# A minibinder against a nematode galectin, change by change

The starting design is a 74-residue minibinder with three helices. It sits against the loops and strands of its target, a galectin from a nematode of the class Chromadorea.

Target sequence: MSEPSAPPDEAESTIRSPDLPFVSSIVGGLFAGRAIVVSGMVLPGFASDRKRFQIDLCCGLLIDGDHMDNKALHFNPRFDAKTGWFSGPGDDKLVINSFVSGRWGNEERFDNPFKEGEPFQIRIMVFEKYFKISASGKHMCDFPHRVPVESIRTISINGNIRVDYVEFHPPEDSMPTE

Starting binder: MSEEERKRLLAEEEELKEQIQKILDQLDPEDLTDEVMNLPQNWINSMNIEIRVKTLKKIKPLVEEILKEKKARQ

Co-folded model of the target and the binder:
Amino acid sequence: MSEPSAPPDEAESTIRSPDLPFVSSIVGGLFAGRAIVVSGMVLPGFASDRKRFQIDLCCGLLIDGDHMDNKALHFNPRFDAKTGWFSGPGDDKLVINSFVSGRWGNEERFDNPFKEGEPFQIRIMVFEKYFKISASGKHMCDFPHRVPVESIRTISINGNIRVDYVEFHPPEDSMPTE
Amino acid sequence: MSEEERKRLLAEEEELKEQIQKILDQLDPEDLTDEVMNLPQNWINSMNIEIRVKTLKKIKPLVEEILKEKKARQ
Repeated sequence: MSEPSAPPDEAESTIRSPDLPFVSSIVGGLFAGRAIVVSGMVLPGFASDRKRFQIDLCCGLLIDGDHMDNKALHFNPRFDAKTGWFSGPGDDKLVINSFVSGRWGNEERFDNPFKEGEPFQIRIMVFEKYFKISASGKHMCDFPHRVPVESIRTISINGNIRVDYVEFHPPEDSMPTE
Repeated sequence: MSEEERKRLLAEEEELKEQIQKILDQLDPEDLTDEVMNLPQNWINSMNIEIRVKTLKKIKPLVEEILKEKKARQ
């Protein structure tokens, strides 16, 4: 399977306007062909101590702290100013990483396509070897799997956004029309 | 958590960051252990101020001990 077809218009399930932080099981799990779509808006203005948001695909319910479960995907757009010796001259990148067996992996860093005050749609498509991630119809990256996809059980969303929809989509229907 | 408690934790975070930075300014990168290199990511990636402060409280004594041992060898 080499190319995604056009996504179907209908999700299997939709969560509307969840409060953040949002933590939910992924009913039916993840597997090659399934997709998650998160739609919302980046909230302008308020200076929290960290201006960023994250979508995490987690292997359990412990999403932060000393005994945090694995994160297959940490999708983290940042809008921060530089914050000392741990940061460079500012961090306005999209950061993607994993957390496996108590350690964060190598960060993948990209130009951040999200803008304060603007709507967004993030599509995370599960392929056999990687997640294919797009933002508002434009490809962002392919992020190779660092944990077995079938071990992912939880989606967690938090940060300086309003989430309008969290959608779970079935494998794309590529059946030929005769 | 109350707003007063949140403000206190943010102030404590900043104080710990400054204290740790002063110690790191006296160290070379090769002085740092794997544990000390990995804990800052936990601080960087958490959106929970209680966890960030707890993480900095773990980092500080580790870097203090490294500095103490370095000075003892000079």

The structures and binding effects described here are all computed, and experiments might show something different.

Helix 2 and the following loop form the middle of the interface. Binder Gln41, Asn42 and Asn45 gather around target Trp104, while binder Pro40 and Trp43 rest on target Phe86. Binder Trp43, Ile44 and Ser46 make backbone hydrogen bonds with target Arg50.

Helix 1 lays Leu24 against target Trp85 and pairs Glu13 with target Arg50. From helix 3, Arg52 forms a salt bridge with target Asp49, and Lys54 and Lys58 do likewise with target Asp66. Each step is made from the best design so far and compared with it.

## Step 1: p.Trp43His

Variant p.Trp43His is predicted to be strongly affinity-lowering. Binder Trp43 lies against target Phe86 and has a backbone hydrogen bond with target Arg50, whereas the histidine variant cannot be placed reliably. A smaller, more polar ring may give the phenylalanine too little cover in this sequence context. The starting design stays.

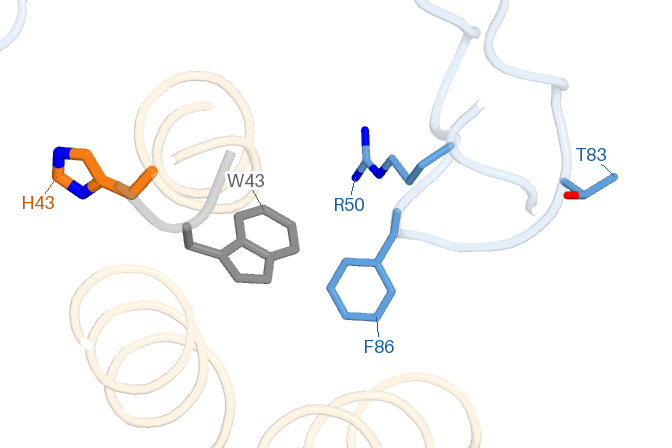
Binder p.Trp43His near target Arg50, Thr83 and Phe86, with the old side chain gray, the new one orange and target residues blue. These views use one predicted model apiece and draw its polar contacts as dashes; the text follows the consensus of the predictions, so the two can differ.

## Step 2: p.Asn48Asp/p.Arg52Glu/p.Lys54Phe

If p.Asn48Asp/p.Arg52Glu/p.Lys54Phe is engineered into this binder, the target is expected to find it a far looser partner. Binder residue 48 only grazes target Asp64 in either form. Binder Glu52 gains a salt bridge to target Arg50 but gives up the arginine's bridge to target Asp49, and binder Phe54 touches target Asp66 without pairing with its charge. Binder Ser46 also loses its backbone bond with target Arg50.

A more negative binder plausibly suits these aspartate-bearing loops poorly, though no single change can be blamed. All three are dropped.

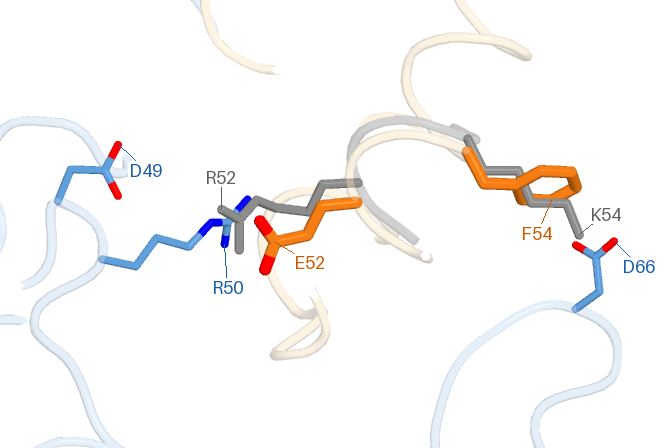
Binder p.Arg52Glu/p.Lys54Phe with target Asp49, Arg50 and Asp66.

## Step 3: p.Gln21Glu/p.Asn42His/p.Asn45Asp

With p.Gln21Glu/p.Asn42His/p.Asn45Asp, the modelled complex seems much more loosely bound. Binder Gln21 has no lasting contact, but binder Asn42 hydrogen-bonds to target Trp104, and binder Asn45 touches that ring while bonding to target Arg78. An aspartate might look attractive beside an arginine, yet this variant has no dependable bound arrangement. Disturbing two neighbours of the tryptophan at once may be the cost, and the changes are set aside.

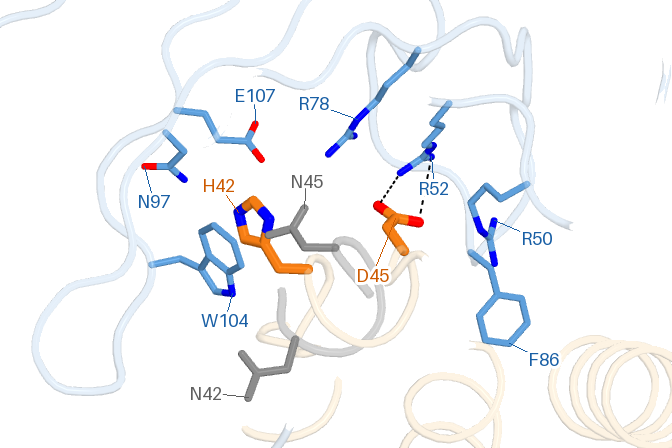
Binder p.Asn42His/p.Asn45Asp among target residues including Arg78, Asn97 and Trp104.

## Step 4: p.Leu24Phe/p.Asn42Asp/p.Leu56Met

Swapped into the best design so far, p.Leu24Phe/p.Asn42Asp/p.Leu56Met severely impairs predicted binding. Beforehand, binder Leu24 rests on target Trp85, binder Asn42 bonds to target Trp104, and binder Leu56 brushes target Phe86. Afterwards, the binder's position is uncertain. Extra bulk beside one tryptophan or a new charge beside the other could be responsible. None of the changes is kept.

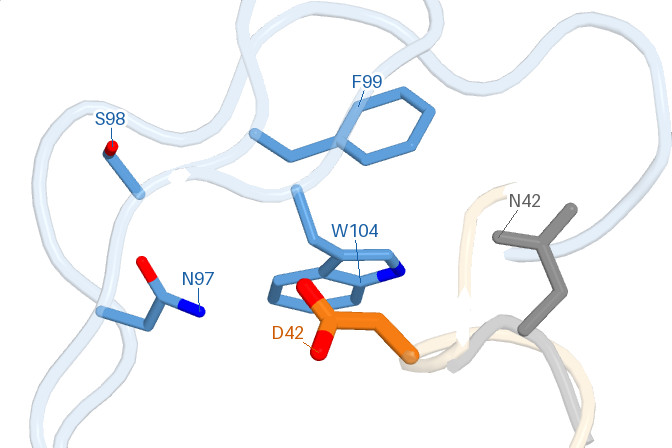
Binder p.Asn42Asp laid onto the earlier design's pose, near target Asn97, Ser98, Phe99 and Trp104.

## Step 5: p.Glu12Ile/p.Gln21Glu/p.Leu56Ala

The combination p.Glu12Ile/p.Gln21Glu/p.Leu56Ala greatly weakens computed binding. Binder Glu12 and Gln21 make no consistent contact, and binder Leu56 only skims target Phe86, so the contacts do not explain why the variant fails to dock convincingly. Trimming leucine to alanine might loosen the binder's own packing, but that is a guess. The starting design stands.

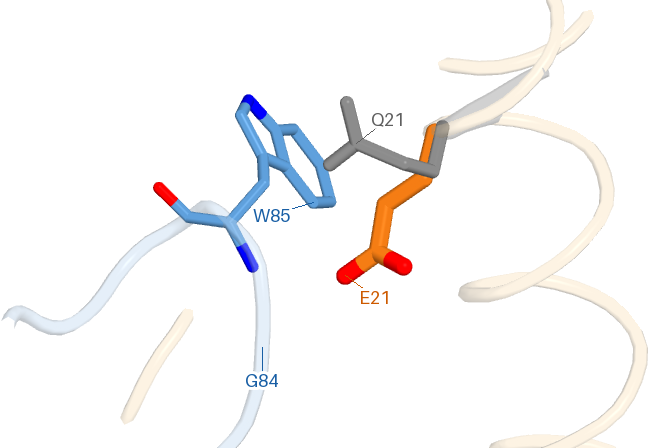
Binder p.Gln21Glu superimposed on the earlier pose, beside target Gly84 and Trp85.

## Step 6: p.Gln41Ile/p.Ser46Asn/p.Leu56Ala

For p.Gln41Ile/p.Ser46Asn/p.Leu56Ala, the predicted verdict is highly detrimental. Binder Gln41 normally leans on target Trp104, binder Ser46 bonds to target Arg50 and Asp64, and binder Leu56 just reaches target Phe86. No trustworthy placement emerges for the variant. Asparagine may be too large for the serine's site, although the other changes could equally account for the loss. The set is discarded.

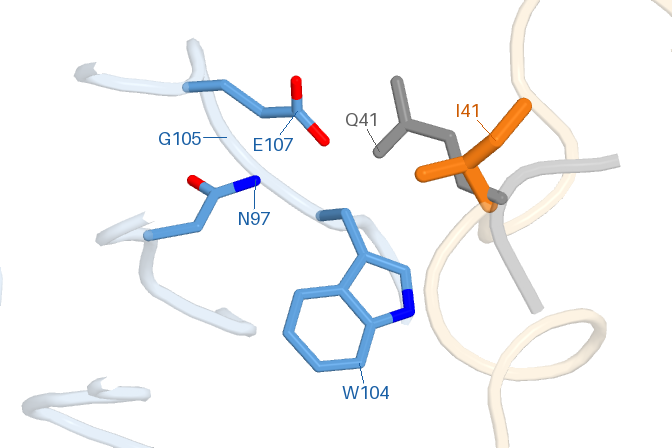
Binder p.Gln41Ile laid onto the earlier pose, with target Asn97, Trp104, Gly105 and Glu107.

## Step 7: p.Asn38Gln/p.Asn45Ile/p.Lys54Asn

Variant p.Asn38Gln/p.Asn45Ile/p.Lys54Asn is modelled as affinity-lowering. Binder Gln38 keeps the asparagine's contact with target Arg103 and reaches target Trp104, touching it and bonding to its backbone. Binder Asp34 also gains a salt bridge to target Arg103.

Against this, binder Ile45 nestles against target His74 and Trp104 but cannot replace the hydrogen bond to target Arg78, and binder Asn54 lets go of target Asp66. The lost polar pairings seem to outweigh the gains, a reminder that new contacts alone do not make a better design. Nothing is carried forward.

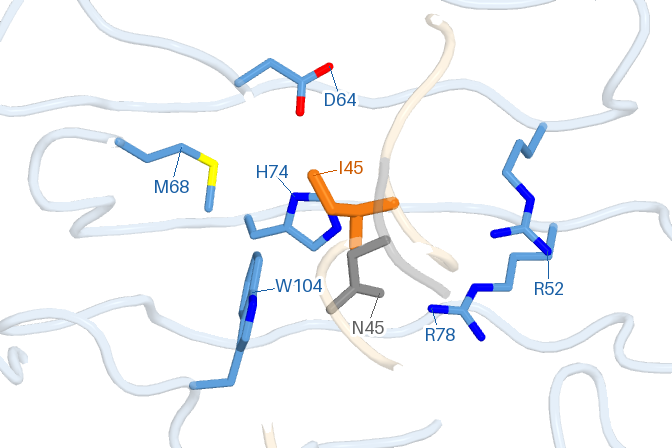
Binder p.Asn45Ile among target residues including His74, Arg78 and Trp104.

## Step 8: p.Ile20Val/p.Ile51Val/p.Arg52Leu

Given p.Ile20Val/p.Ile51Val/p.Arg52Leu, the binder is predicted to be a much looser partner. Binder Ile20 has no regular contact here, binder Ile51 covers target Asp64 and Gly65, and binder Arg52 pairs with target Asp49. Where the variant sits is unclear, but leucine cannot form that salt bridge and valine has less reach than isoleucine. Either could contribute, and the changes are rejected.

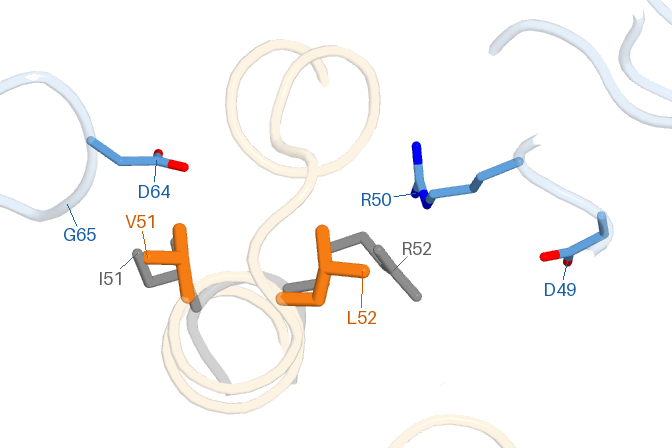
Binder p.Ile51Val/p.Arg52Leu with target Asp49, Arg50, Asp64 and Gly65.

## Step 9: p.Ser46Lys

With p.Ser46Lys, the computed complex seems far more loosely bound. Binder Ser46 links target Arg50, through a backbone bond, with target Asp64, through its hydroxyl. Lysine could in principle pair with the aspartate, but the variant finds no convincing fit. A long, positive side chain probably sits badly in a confined site next to arginine. Serine stays.

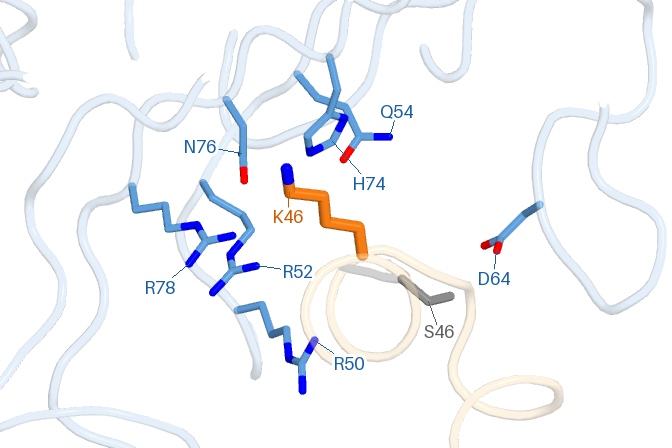
Binder p.Ser46Lys overlaid on the earlier pose, among target residues including Arg50, Arg52, Asp64 and Arg78.

## Step 10: p.Trp43Asn/p.Asn45Phe/p.Met47Glu

Introduced into the best design so far, p.Trp43Asn/p.Asn45Phe/p.Met47Glu sharply impairs modelled binding. The changes remove the binder's ring beside target Phe86 and its amide bonded to target Arg78. They also put a charge where binder Met47 lies against target Arg52, Asn158 and Gly159. Any of these might unseat the binder, whose new position cannot be trusted. The variant is dropped.

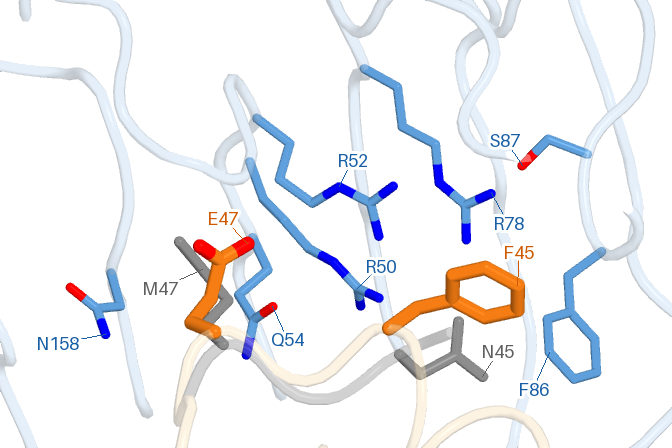
Binder p.Asn45Phe/p.Met47Glu laid onto the earlier pose, with target residues including Arg52, Arg78 and Asn158.

## Step 11: p.Gln19Glu

The change p.Gln19Glu leaves predicted binding essentially unchanged. Neither side chain at binder position 19 holds on to the target, which probably explains the tolerance. Elsewhere, binder Arg6 pairs with target Asp49 and binder Ile44 meets target Ser87, without evident benefit. Glutamine is retained.

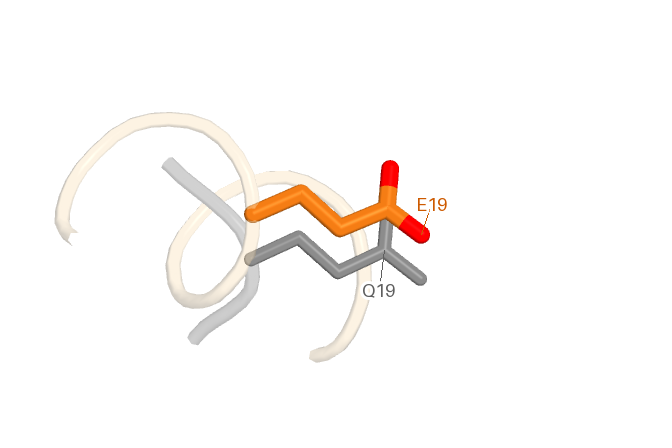
Binder p.Gln19Glu, with no target residue near enough to be drawn.

## Step 12: p.Arg52His

The computed verdict on p.Arg52His is strongly detrimental. Binder Arg52 lies against target Arg50 despite their like charges, while forming its salt bridge to target Asp49. With the shorter, mostly neutral histidine, the binding mode becomes uncertain. This single change suggests that the arginine's reach and charge are worth more than the repulsion costs, in keeping with the glutamate and leucine variants. Arginine stays.

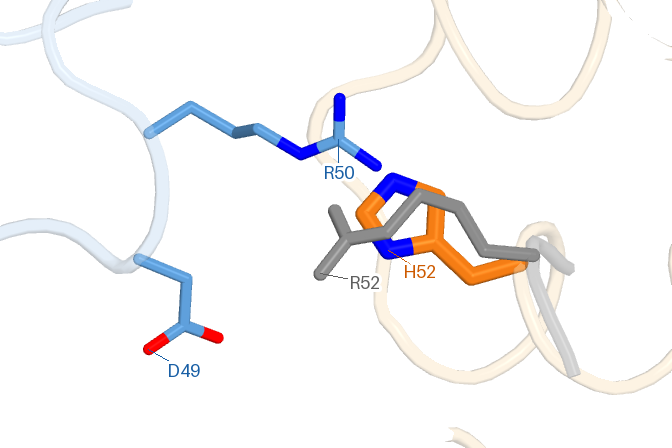
Binder p.Arg52His beside target Asp49 and Arg50.

## Step 13: p.Glu13Ser

Variant p.Glu13Ser is predicted to be severely affinity-lowering. Binder Glu13 mirrors binder Arg52: it pairs with target Arg50 while tolerating a like charge, target Asp49. Serine offers neither the length nor the charge for that pairing, and the variant cannot be positioned with confidence. These adjacent target charges appear to want a partner each, so glutamate is kept.

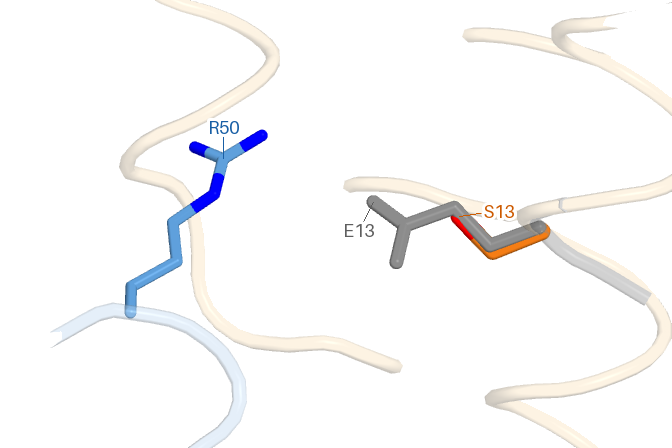
Binder p.Glu13Ser superimposed on the earlier pose, beside target Arg50.

## Step 14: p.Asp34Glu/p.Pro40Arg/p.Trp43His

If p.Asp34Glu/p.Pro40Arg/p.Trp43His is built into the binder, the target is expected to find it a far tighter partner. Binder Asp34 has no stable contact, whereas the longer Glu34 forms a salt bridge with target Arg103. Binder Pro40 simply rests on target Phe86, but Arg40 lies along target Trp85 and hydrogen-bonds to the backbone of target Trp85 and Ser87. Arginine suits such a loop because it combines a long packing surface with hydrogen-bond donors.

Binder His43 keeps the tryptophan's contacts with target Arg50 and Phe86. Binder Lys17, Val36 and Ile44 now meet target Phe86, Trp85 and Ser87 respectively, while binder Asn38 slips off target Arg103.

The same histidine fares very badly alone in step 1, so its effect depends on its companions. A better-secured target loop may make the large ring unnecessary, but the credit cannot be assigned to any one change. All three are carried forward as the best design so far.

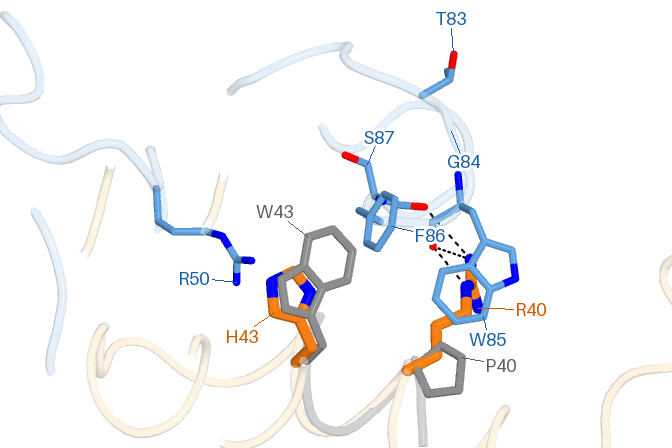
Binder p.Pro40Arg/p.Trp43His with target Arg50 and the stretch from Thr83 to Ser87.

## Step 15: p.Asn42Ser

With p.Asn42Ser, the modelled complex seems more tightly bound. Binder Ser42 hydrogen-bonds to target Trp104 just as the asparagine does, and binder Lys54 actually loses its salt bridge to target Asp66. The contacts therefore do not explain the gain, though a smaller side chain might make the bond with less crowding. The change joins the best design so far.

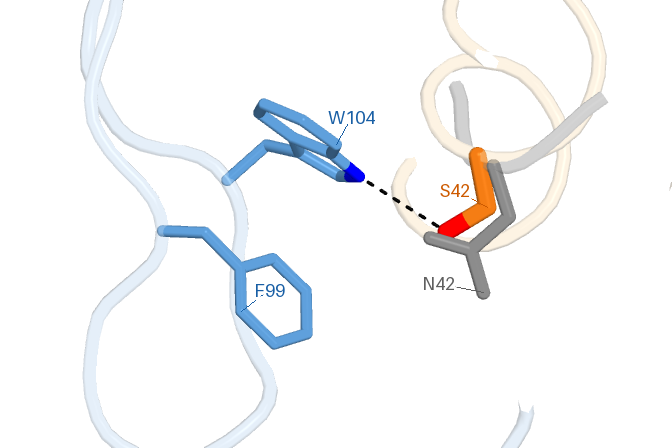
Binder p.Asn42Ser beside target Phe99 and Trp104.

## Step 16: p.Gln21Ile

Swapped into the best design so far, p.Gln21Ile does not appreciably alter predicted binding. In this design binder Gln21 grazes target Trp85 and Phe86, and isoleucine settles more fully against the phenylalanine. The added nonpolar contact may be too peripheral to matter, and the change is not adopted.

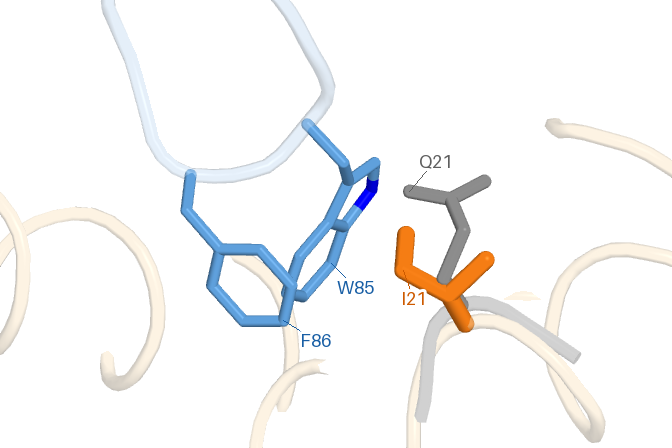
Binder p.Gln21Ile beside target Trp85 and Phe86.

## The resulting design

The best design overall is that of step 15, p.Asp34Glu/p.Pro40Arg/p.Asn42Ser/p.Trp43His. It is predicted to bind far better than the starting design, and its interface is modelled with confidence.

Final binder: MSEEERKRLLAEEEELKEQIQKILDQLDPEDLTEEVMNLRQSHINSMNIEIRVKTLKKIKPLVEEILKEKKARQ

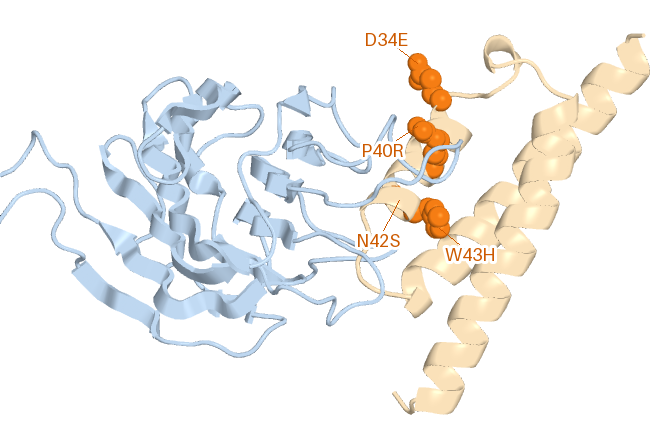
The whole final complex, with the target pale blue, the binder pale orange and the side chains that differ from the start as orange spheres.

## What this target wants from a binder

The predictions favor a binder that surrounds the target's Trp85–Ser87 loop. Binder Arg40 bonds to its backbone, binder Leu24, Leu32, Val36, Met37 and Ile59 give target Trp85 a nonpolar bed, and binder Lys17, Ile20, His43, Ile44 and Leu56 enclose target Phe86. Binder Arg40 and His43 are supported as a set with Glu34, the acidic partner of target Arg103.

At the centre, they favor compact, neutral hydrogen-bonding side chains: binder Ser42 for target Trp104, binder Asn45 for target Arg78, and binder Ser46 for target Asp64. The two serines are backed by single changes, the asparagine only by combined ones. Target Asp49 and Arg50 are best met by long, opposite charges, binder Arg52 and Glu13, along with backbone bonds from binder positions 43, 44 and 46. Target Asp66 keeps binder Lys58 as a partner, while its bridge to binder Lys54 appears dispensable.

The predictions argue against removing the binder's charges at 13 or 52, putting a long, positive side chain at 46, or shrinking the ring at 43 without supporting changes. They offer little reward for changes at the margins, such as glutamate at binder position 19 or isoleucine at 21.